# Substitutions in a nanobody designed against a transglycosylase SLT domain protein

The starting design is a 121-residue nanobody modelled against a transglycosylase SLT domain-containing protein from Desulfobacterales. All structures and outcomes are computed predictions, untested by experiment.

Target: MPFYYPQFKDLISQTLKSMELYSESAVNLLLGTAAQESGFGTYIRQIRGPARGVFQCEPATELDIWDNYLRYKLELADRILRVTGVKHPSATHLETHLDYQIALCRVHYLRVKASLPAADDIPGLAAYWKRHYNTALGAGTVDQFIDNYRKYCTTP

Starting design: QVQLVESGGGLVQAGGSLRLSCAASGFTSSRSITHWYRQAPGKEREWVAAIFGKSGFAHYADSVKGRFTISRDNAKNTVYLQMNSLKPEDTAVYYCNVEIIERSGDATEYWGQGTQVTVSS

Co-folded model of the target and the binder:
């Protein structure tokens, strides 16, 4: 069952505010990422691969975020653990802690130098996801992201 | 085949120190996170500390922060837990655990057999 849009949006917003990484653009990007990657929480584990959680983060990506980025950002690293209630990084948490999944997805994009598109620029958010999250080697398309965003992120 | 062997446990007086070792074989540490857990009689296993295999970035449970230090020696493929200012509450079997990112991209956990630490008052 996919998430109820207003509640998931509120959870993303609260988590990002607590991390001090909030913007409307970031919230909409994460909503679209979840819509595209997991059918808005319909899946929490990749059927034919290692990806986990509602944003389909791989254990290797989690390791890289901590080992090559967050270790240089100690205040942010500590804030993530405090905000999410996760005591230490672990691939298990990519399936069991939704706040942790939100935090890592946000940090994955934070590592990208390019500015976020405007919050209401859904085609721009889709292109940003394709370029920086899914990449050229991924199977997903910009049009799929847009379609999934509009499918899941429109409930009053 | 991944094998983890803990050593360095024993009996020590409160306020004393011990150094635990977790000697690993069957994998290269660069894509791994090594943890120490402990379990006292009649209690649930609790997480103590973790260290990343490549960078050495370390994390600690609140109950041991400032007293315990986790470290690694890549040449020996060994992780250490230096335990200072030991308290009777630290008495437990200490287990080494490693989370390894396999070539498939999956994360797999392995456990050692444990080493007993006893802190007398």
């Amino acid at each position: 069952m996919p998430f109820y849009y207003p509640q998931f949006k509120d959870l993303i917003s609260q988590t990002l505010k607590s991390m001090e990484l909030y913007s409307e653009s970031a919230v909409n990007l994460l909503l679209g990422t979840a819509a595209q990657e997991s059918g808005f929480g319909t899946y929490i584990r990749q059927i034919r691969g290692p990806a986990r959680g509602v944003f389909q983060c791989e254990p290797a990506t989690e390791l890289d975020i901590w080992d090559n980025y967050l270790r240089y950002k100690l205040e942010l690293a500590d804030r993530i653990l405090r905000v999410t209630g996760v005591k230490h990084p672990s691939a298990t948490h990519l399936e069991t802690h939704l706040d942790y999944q939100i935090a890592l997805c946000r940090v994955h994009y934070l590592r990208v130098k390019a500015s976020l598109p405007a919050a209401d620029d859904i085609p721009g958010l889709a292109a940003y996801w394709k370029r920086h999250y899914n990449t050229a080697l991924g199977a997903g398309t910009v049009d799929q992201f847009i379609d999934n965003y509009r499918k899941y992120c429109t409930t009053p | 085949q991944v094998q983890l062997v803990e050593s360095g446990g024993g009996l020590v007086q409160a306020g004393g120190s011990l150094r635990l070792s977790c000697a690993a074989s069957g994998f290269t540490s660069s894509r791994s996170i090594t943890h120490w857990y402990r379990q006292a009689p009649g209690k649930e296993r609790e997480w103590v500390a973790a260290i990343f295999g490549k960078s050495g970035f370390a994390h600690y449970a609140d109950s041991v922060k400032g007293r315990f230090t986790i470290s690694r020696d890549n040449a020996k493929n060994t992780v250490y837990l230096q335990m200072n200012s030991l308290k009777p509450e630290d008495t437990a079997v200490y287990y080494c655990n490693v989370e390894i990112i396999e070539r498939s991209g999956d994360a797999t956990e392995y456990w050692g057999q444990g080493t007993q630490v006893t802190v007398s008052s």

Numbering is sequential along each chain and follows no antibody scheme. The binder's Ile33 (CDR1) and Phe52, Ser55, Phe57 and His59 (CDR2) lie along a helical target surface that includes Leu63, Trp66, Asp67 and Arg71. Binder His35 and framework Trp47 meet the target loop at His88. In CDR3, Glu99 hydrogen-bonds to target Ser90 and Ala91, while Ile101 and Ala107 cover target Pro59.

Each design is built on and compared with the reference, the best design so far. Substitutions are always in the binder.

## Ile33Ala/Asp106Phe

The predicted result of Ile33Ala/Asp106Phe is a large loss of binding. Ala33 no longer reaches target Leu63, and binder His59 shifts from target Trp66 and Pro89 toward Leu81. Phe106 settles against target Gly49 and Pro50 but removes a negative charge near target Arg52. Either substitution could be responsible.

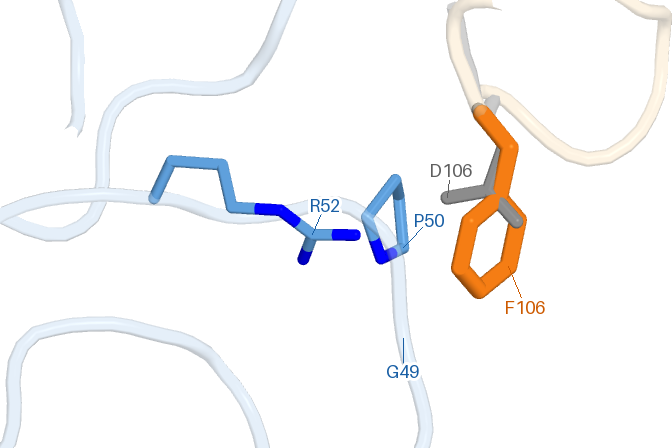
Asp106Phe near target Gly49, Pro50 and Arg52, with the old side chain gray, the new one orange and target residues blue. Dashes in these pictures mark polar contacts in a single prediction; some don't hold up in repeat predictions, and the text doesn't count them.

## Phe57Met/Ala107Met

Given Phe57Met/Ala107Met, the design is expected to fall short of the reference. Met57 keeps target Trp66 and Arg71 but loses Leu74. Met107 adds target Ala91, while binder His35 leaves target His88. A flexible chain may fill the site at 57 less well than a flat ring, although the pair is not separated.

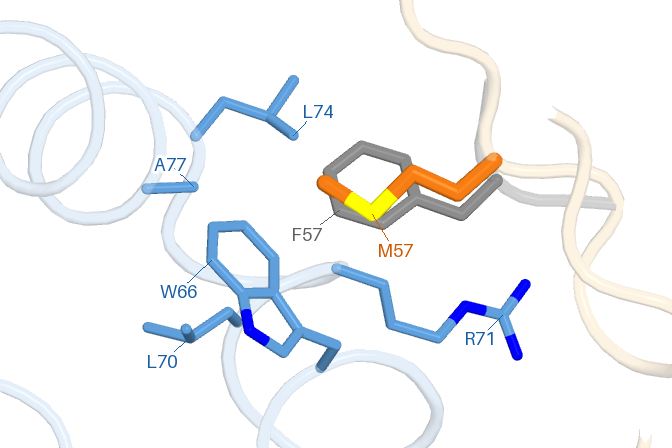
Phe57Met with target Trp66, Leu70, Arg71, Leu74 and Ala77.

## Ile101Phe/Gly105Phe

Ile101Phe/Gly105Phe greatly hurts predicted binding. Phe101 keeps target Pro59 and trades Ala60 for Leu63 and Ala91, while Phe105 only brushes target Pro50. Binder Tyr37 gains a hydrogen bond to target His88, but Ala107 comes away from target Pro59. The added bulk may distort CDR3.

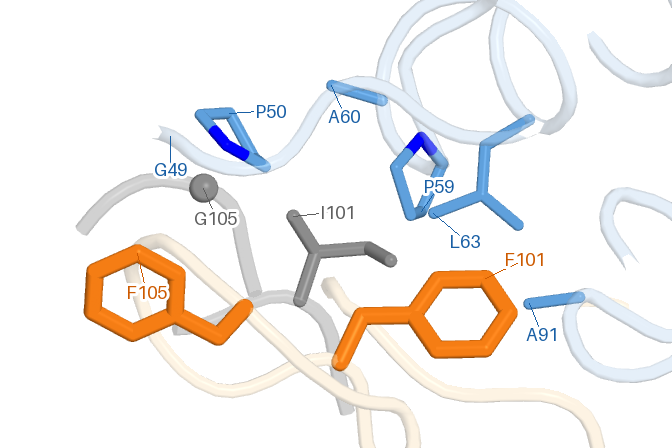
Ile101Phe/Gly105Phe with target Gly49, Pro50, Pro59, Ala60, Leu63 and Ala91.

## Ser30Asp

For Ser30Asp, we expect stronger binding than the reference's. In CDR1, Ser30 has no persistent target contact, and Asp30 merely grazes target Leu63, so the contacts do not explain the gain. This design becomes the reference.

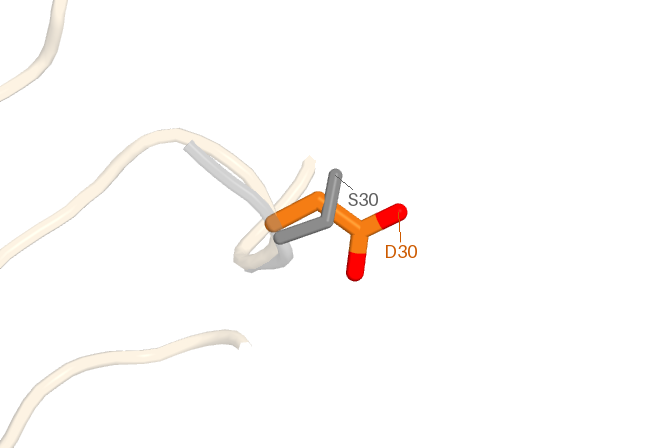
Ser30Asp, with no target residue close enough to be drawn.

## Ile33Asp/Asp106Asn

Ile33Asp/Asp106Asn is predicted to render the binder far less potent. The design finds no reliable placement on the target, so its contacts cannot be read. In the reference, Ile33 lies against target Leu63 and Asp106 forms a salt bridge with target Arg52. Placing a charge beside leucine and neutralizing the bridge are both plausible costs.

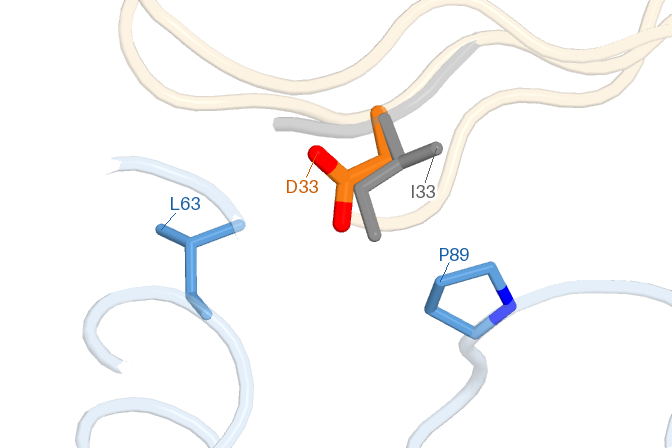
Ile33Asp laid onto the reference pose, beside target Leu63 and Pro89.

## Ile33Val/His59Ala

The computed result of Ile33Val/His59Ala is a large loss. Valine, one carbon shorter than isoleucine, scarcely reaches target Leu63. Ala59 gives up the contacts that the histidine ring makes with target Trp66 and Pro89. Both substitutions strip material from the interface, and their shares of the loss are unknown.

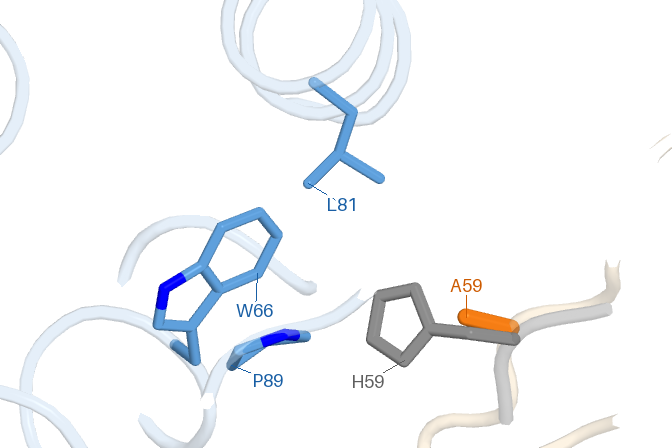
His59Ala with target Trp66, Leu81 and Pro89.

## Phe57Ile

With Phe57Ile, the design is expected to fall far short of the reference. Phe57 spans target Trp66, Leu70, Arg71 and Leu74, whereas Ile57 retains only Arg71. Binder His59 also loses target Trp66. Together with the methionine design, this single substitution suggests that hydrophobicity is insufficient here and that the site needs the ring's breadth and reach.

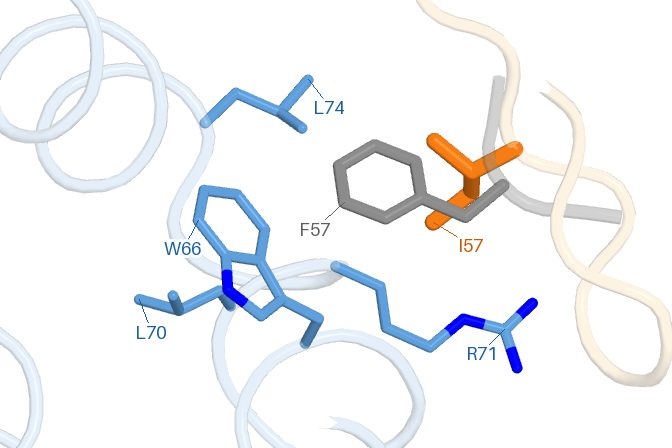
Phe57Ile with target Trp66, Leu70, Arg71 and Leu74.

## His35Asn/Ile100Leu

His35Asn/Ile100Leu helps predicted binding. Asn35 touches target His88 more lightly than histidine does, and neither residue at CDR3 position 100 holds a target contact. The interface offers no explanation, though an effect on loop shape is possible. Both substitutions enter the reference.

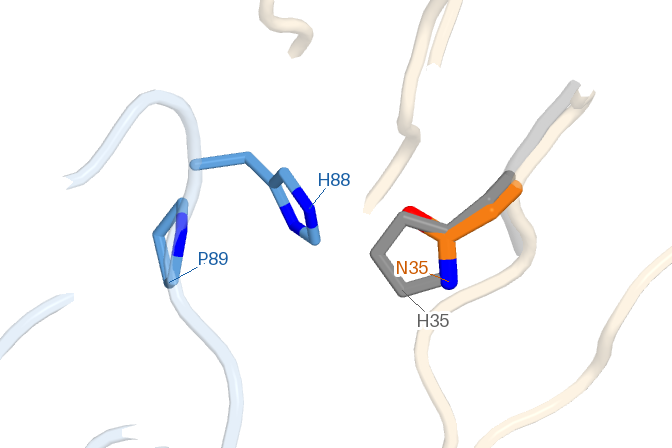
His35Asn with target His88 and Pro89.

## Arg31Leu/His59Tyr/Ser104Gln

For Arg31Leu/His59Tyr/Ser104Gln, modelled binding is weaker than the reference's. Positions 31 and 104 remain marginal, near target Leu63 and Pro50 respectively. Tyr59 keeps target Trp66 but loses Pro89, and binder Phe57 loses Trp66, although binder Tyr37 gains a hydrogen bond to target His88. The larger ring at 59 may disturb its neighbour, but it is not tested alone.

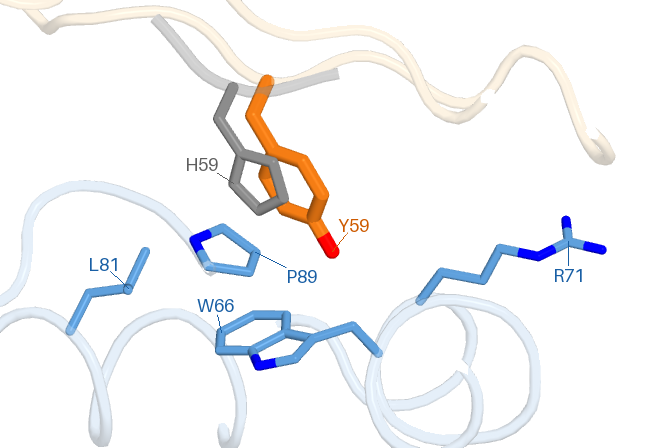
His59Tyr with target Trp66, Arg71, Leu81 and Pro89.

## Thr34Arg/Phe52Leu/Ser104Asn

Thr34Arg/Phe52Leu/Ser104Asn is predicted to make the binder more potent. Position 34 stays out of contact, and Asn104 remains at the edge of target Pro50. Leu52 keeps target Leu63, Trp66 and Asp67 but releases Pro89, which binder Ile33 now reaches. Binder Ala50 meets target His88, and the Ser55 backbone hydrogen-bonds to target Asp67.

Leucine may let the neighbouring residues seat more closely, but no substitution can be credited individually. All three enter the reference.

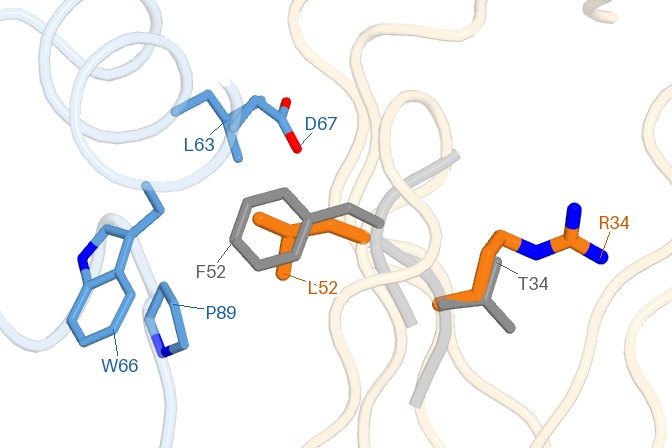
Phe52Leu/Thr34Arg with target Leu63, Trp66, Asp67 and Pro89.

## Leu52Gly/Asn104Ser

The prediction for Leu52Gly/Asn104Ser is a loss of binding. Gly52 abandons target Leu63 and Trp66, and binder Ser55 loses its hydrogen bonds to target Asp67. New contacts from binder Gly53 to Asp67, and from Phe57 to Leu63 and Asp67, apparently do not compensate. Position 104 still skims target Pro50, so the missing leucine side chain is the likelier cause.

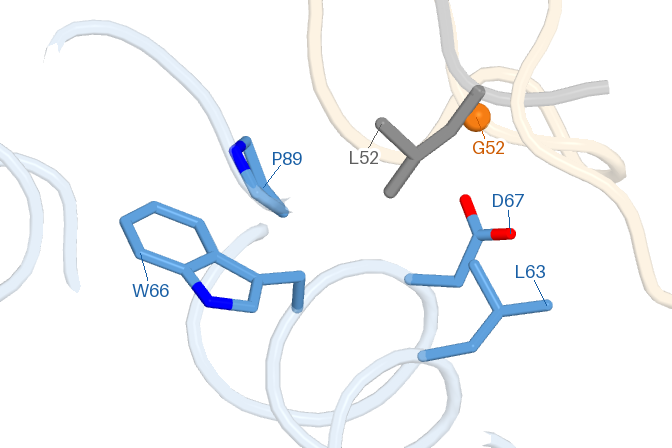
Leu52Gly with target Leu63, Trp66, Asp67 and Pro89.

## Ile33Phe

Given Ile33Phe, the design is expected to roughly equal the reference. The ring preserves contact with target Leu63 and Pro89 and extends to Glu62. The site appears to tolerate a larger hydrophobic residue without rewarding it, and the reference keeps Ile33.

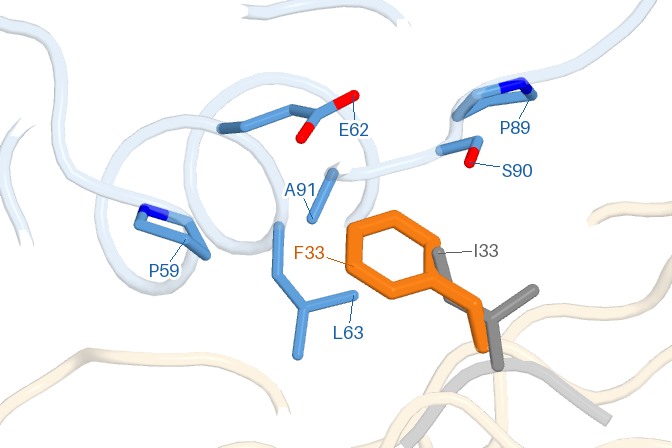
Ile33Phe with target Pro59, Glu62, Leu63, Pro89, Ser90 and Ala91.

## Asn35His

Asn35His leaves predicted binding about unchanged. The restored histidine rests more fully against target His88, to no evident benefit. This hints that the earlier His35Asn/Ile100Leu gain owes more to Leu100, although the background has since changed. Asn35 stays.

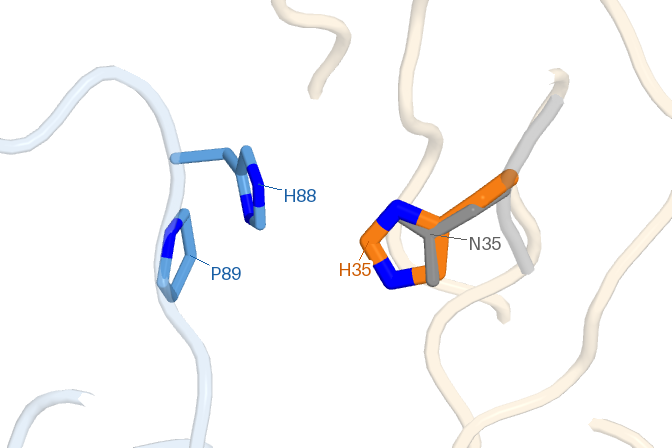
Asn35His with target His88 and Pro89.

## Glu99Asp/Gly105Asp

For Glu99Asp/Gly105Asp, we expect much weaker binding than the reference's. The shorter Asp99 loses the hydrogen bonds to target Ser90 and the Ala91 backbone, though it escapes the like charge of target Glu62. Asp105 contacts target Ala60 but brings a negative charge close to target Glu58. Lost bonds and new repulsion may both contribute.

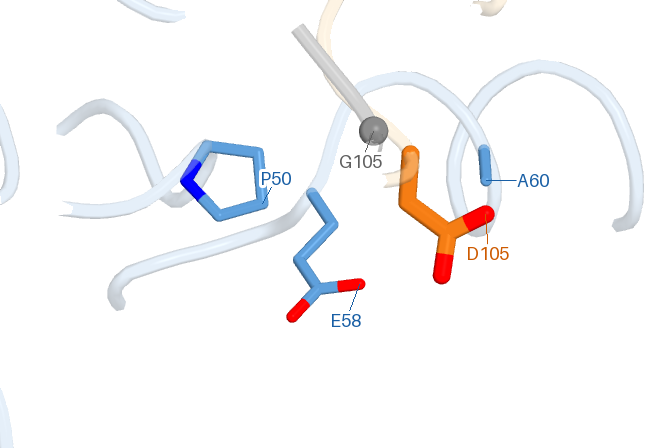
Gly105Asp with target Pro50, Glu58 and Ala60.

## Leu52Gln/Ser55Asn

Leu52Gln/Ser55Asn is predicted to lower the binder's potency. Gln52 hydrogen-bonds to target Asp67 and touches Pro89 but gives up Leu63 and Trp66. Asn55 stays against target Arg71 and bonds to the Asp67 backbone, replacing serine's arrangement with that residue. The new polar contacts seem a poor exchange for hydrophobic cover and the serine's bonds.

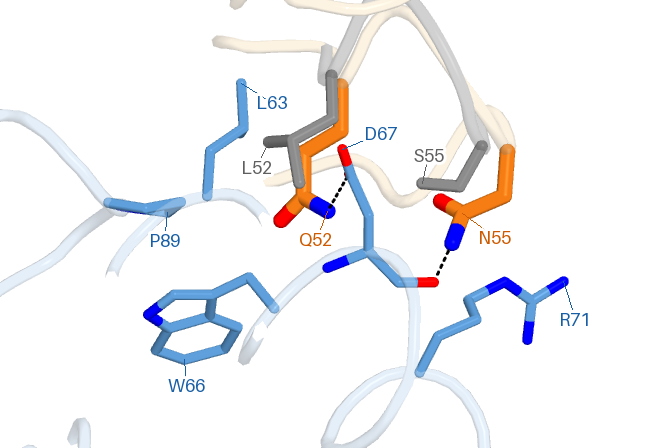
Leu52Gln/Ser55Asn with target Leu63, Trp66, Asp67, Arg71 and Pro89.

## Ala50Met/Ser55Thr/Asn104Gly

The computed outcome of Ala50Met/Ser55Thr/Asn104Gly is a loss. Thr55 keeps a side-chain hydrogen bond to target Asp67 but loses the one from its own backbone, while Gly104 stays marginal. Met50 still meets target His88, as binder Asn35 and Tyr37 now do. Binder His59, however, moves from target Trp66, His88 and Pro89 to Leu81, possibly crowded by the methionine.

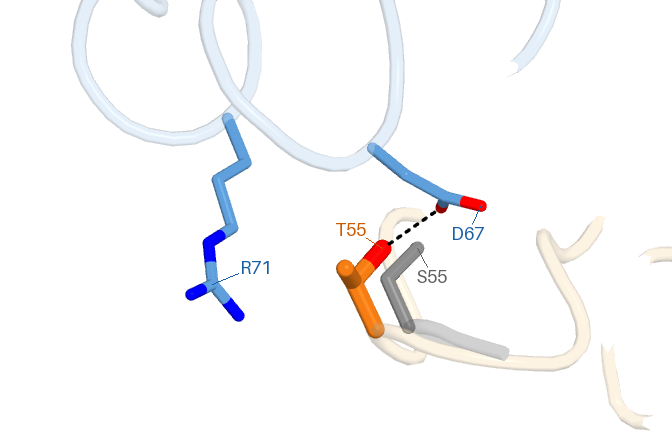
Ser55Thr with target Asp67 and Arg71.

## Ser32Ala/Ile101Glu/Gly105Asn

With Ser32Ala/Ile101Glu/Gly105Asn, the design is expected to fall far below the reference. No dependable binding position emerges. In the reference, Ser32 and Gly105 are peripheral, while Ile101 covers target Pro59, Ala60 and Leu63. A carboxylate is probably ill suited to that nonpolar patch, but losing glycine's backbone flexibility could also matter.

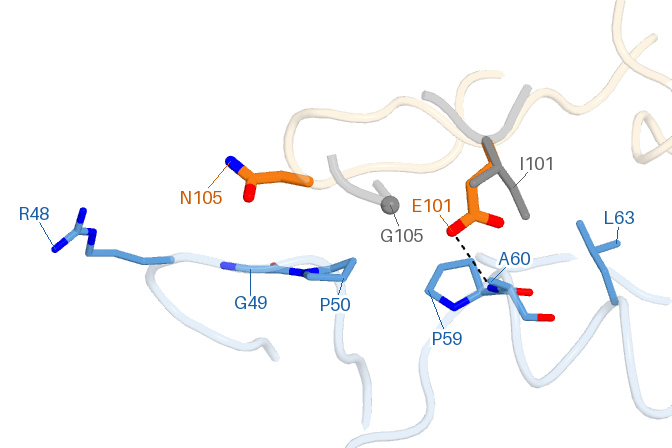
Ile101Glu/Gly105Asn with target Arg48, Gly49, Pro50, Pro59, Ala60 and Leu63.

## The final design

The best design carries Ser30Asp/Thr34Arg/His35Asn/Phe52Leu/Ile100Leu/Ser104Asn. Its interface is modelled with confidence, and it is predicted to bind far better than the starting design.

Final design: QVQLVESGGGLVQAGGSLRLSCAASGFTSDRSIRNWYRQAPGKEREWVAAILGKSGFAHYADSVKGRFTISRDNAKNTVYLQMNSLKPEDTAVYYCNVELIERNGDATEYWGQGTQVTVSS

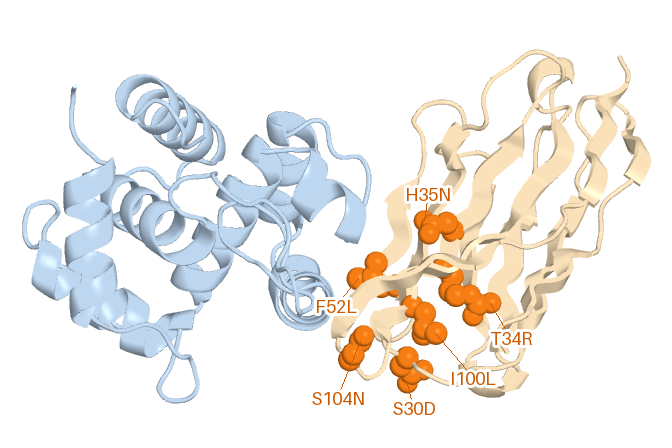
The final complex, with the target pale blue, the binder pale orange and side chains that differ from the start as orange spheres.

## What the predictions favor

The predictions favor hydrophobic cover of the target's helical surface. On the binder, this means phenylalanine at 57 against target Trp66, Arg71 and Leu74, leucine at 52 against target Leu63 and Trp66, and isoleucine or phenylalanine at 33. Binder Ile101 covers target Pro59 and Ala60, while His59, Trp47 and a small Ala50 meet the target loop around His88.

The favored polar contacts depend on reach and geometry. Binder Ser55 bonds to target Asp67, Glu99 reaches target Ser90 and Ala91, and Asp106 forms salt bridges with target Arg45 and Arg52.

The predictions argue against aliphatic residues at binder position 57, small or charged residues at 33, glycine or polar residues at 52, charge or extra bulk at 101, and shortening Glu99. Designs that replace His59, Ser55 or Gly105 also fare worse. Apart from Phe57Ile, these warnings rest on combined substitutions and remain inferences. Most of the retained substitutions make little or no target contact, so the predictions favor preserving the central contacts while varying the positions around them.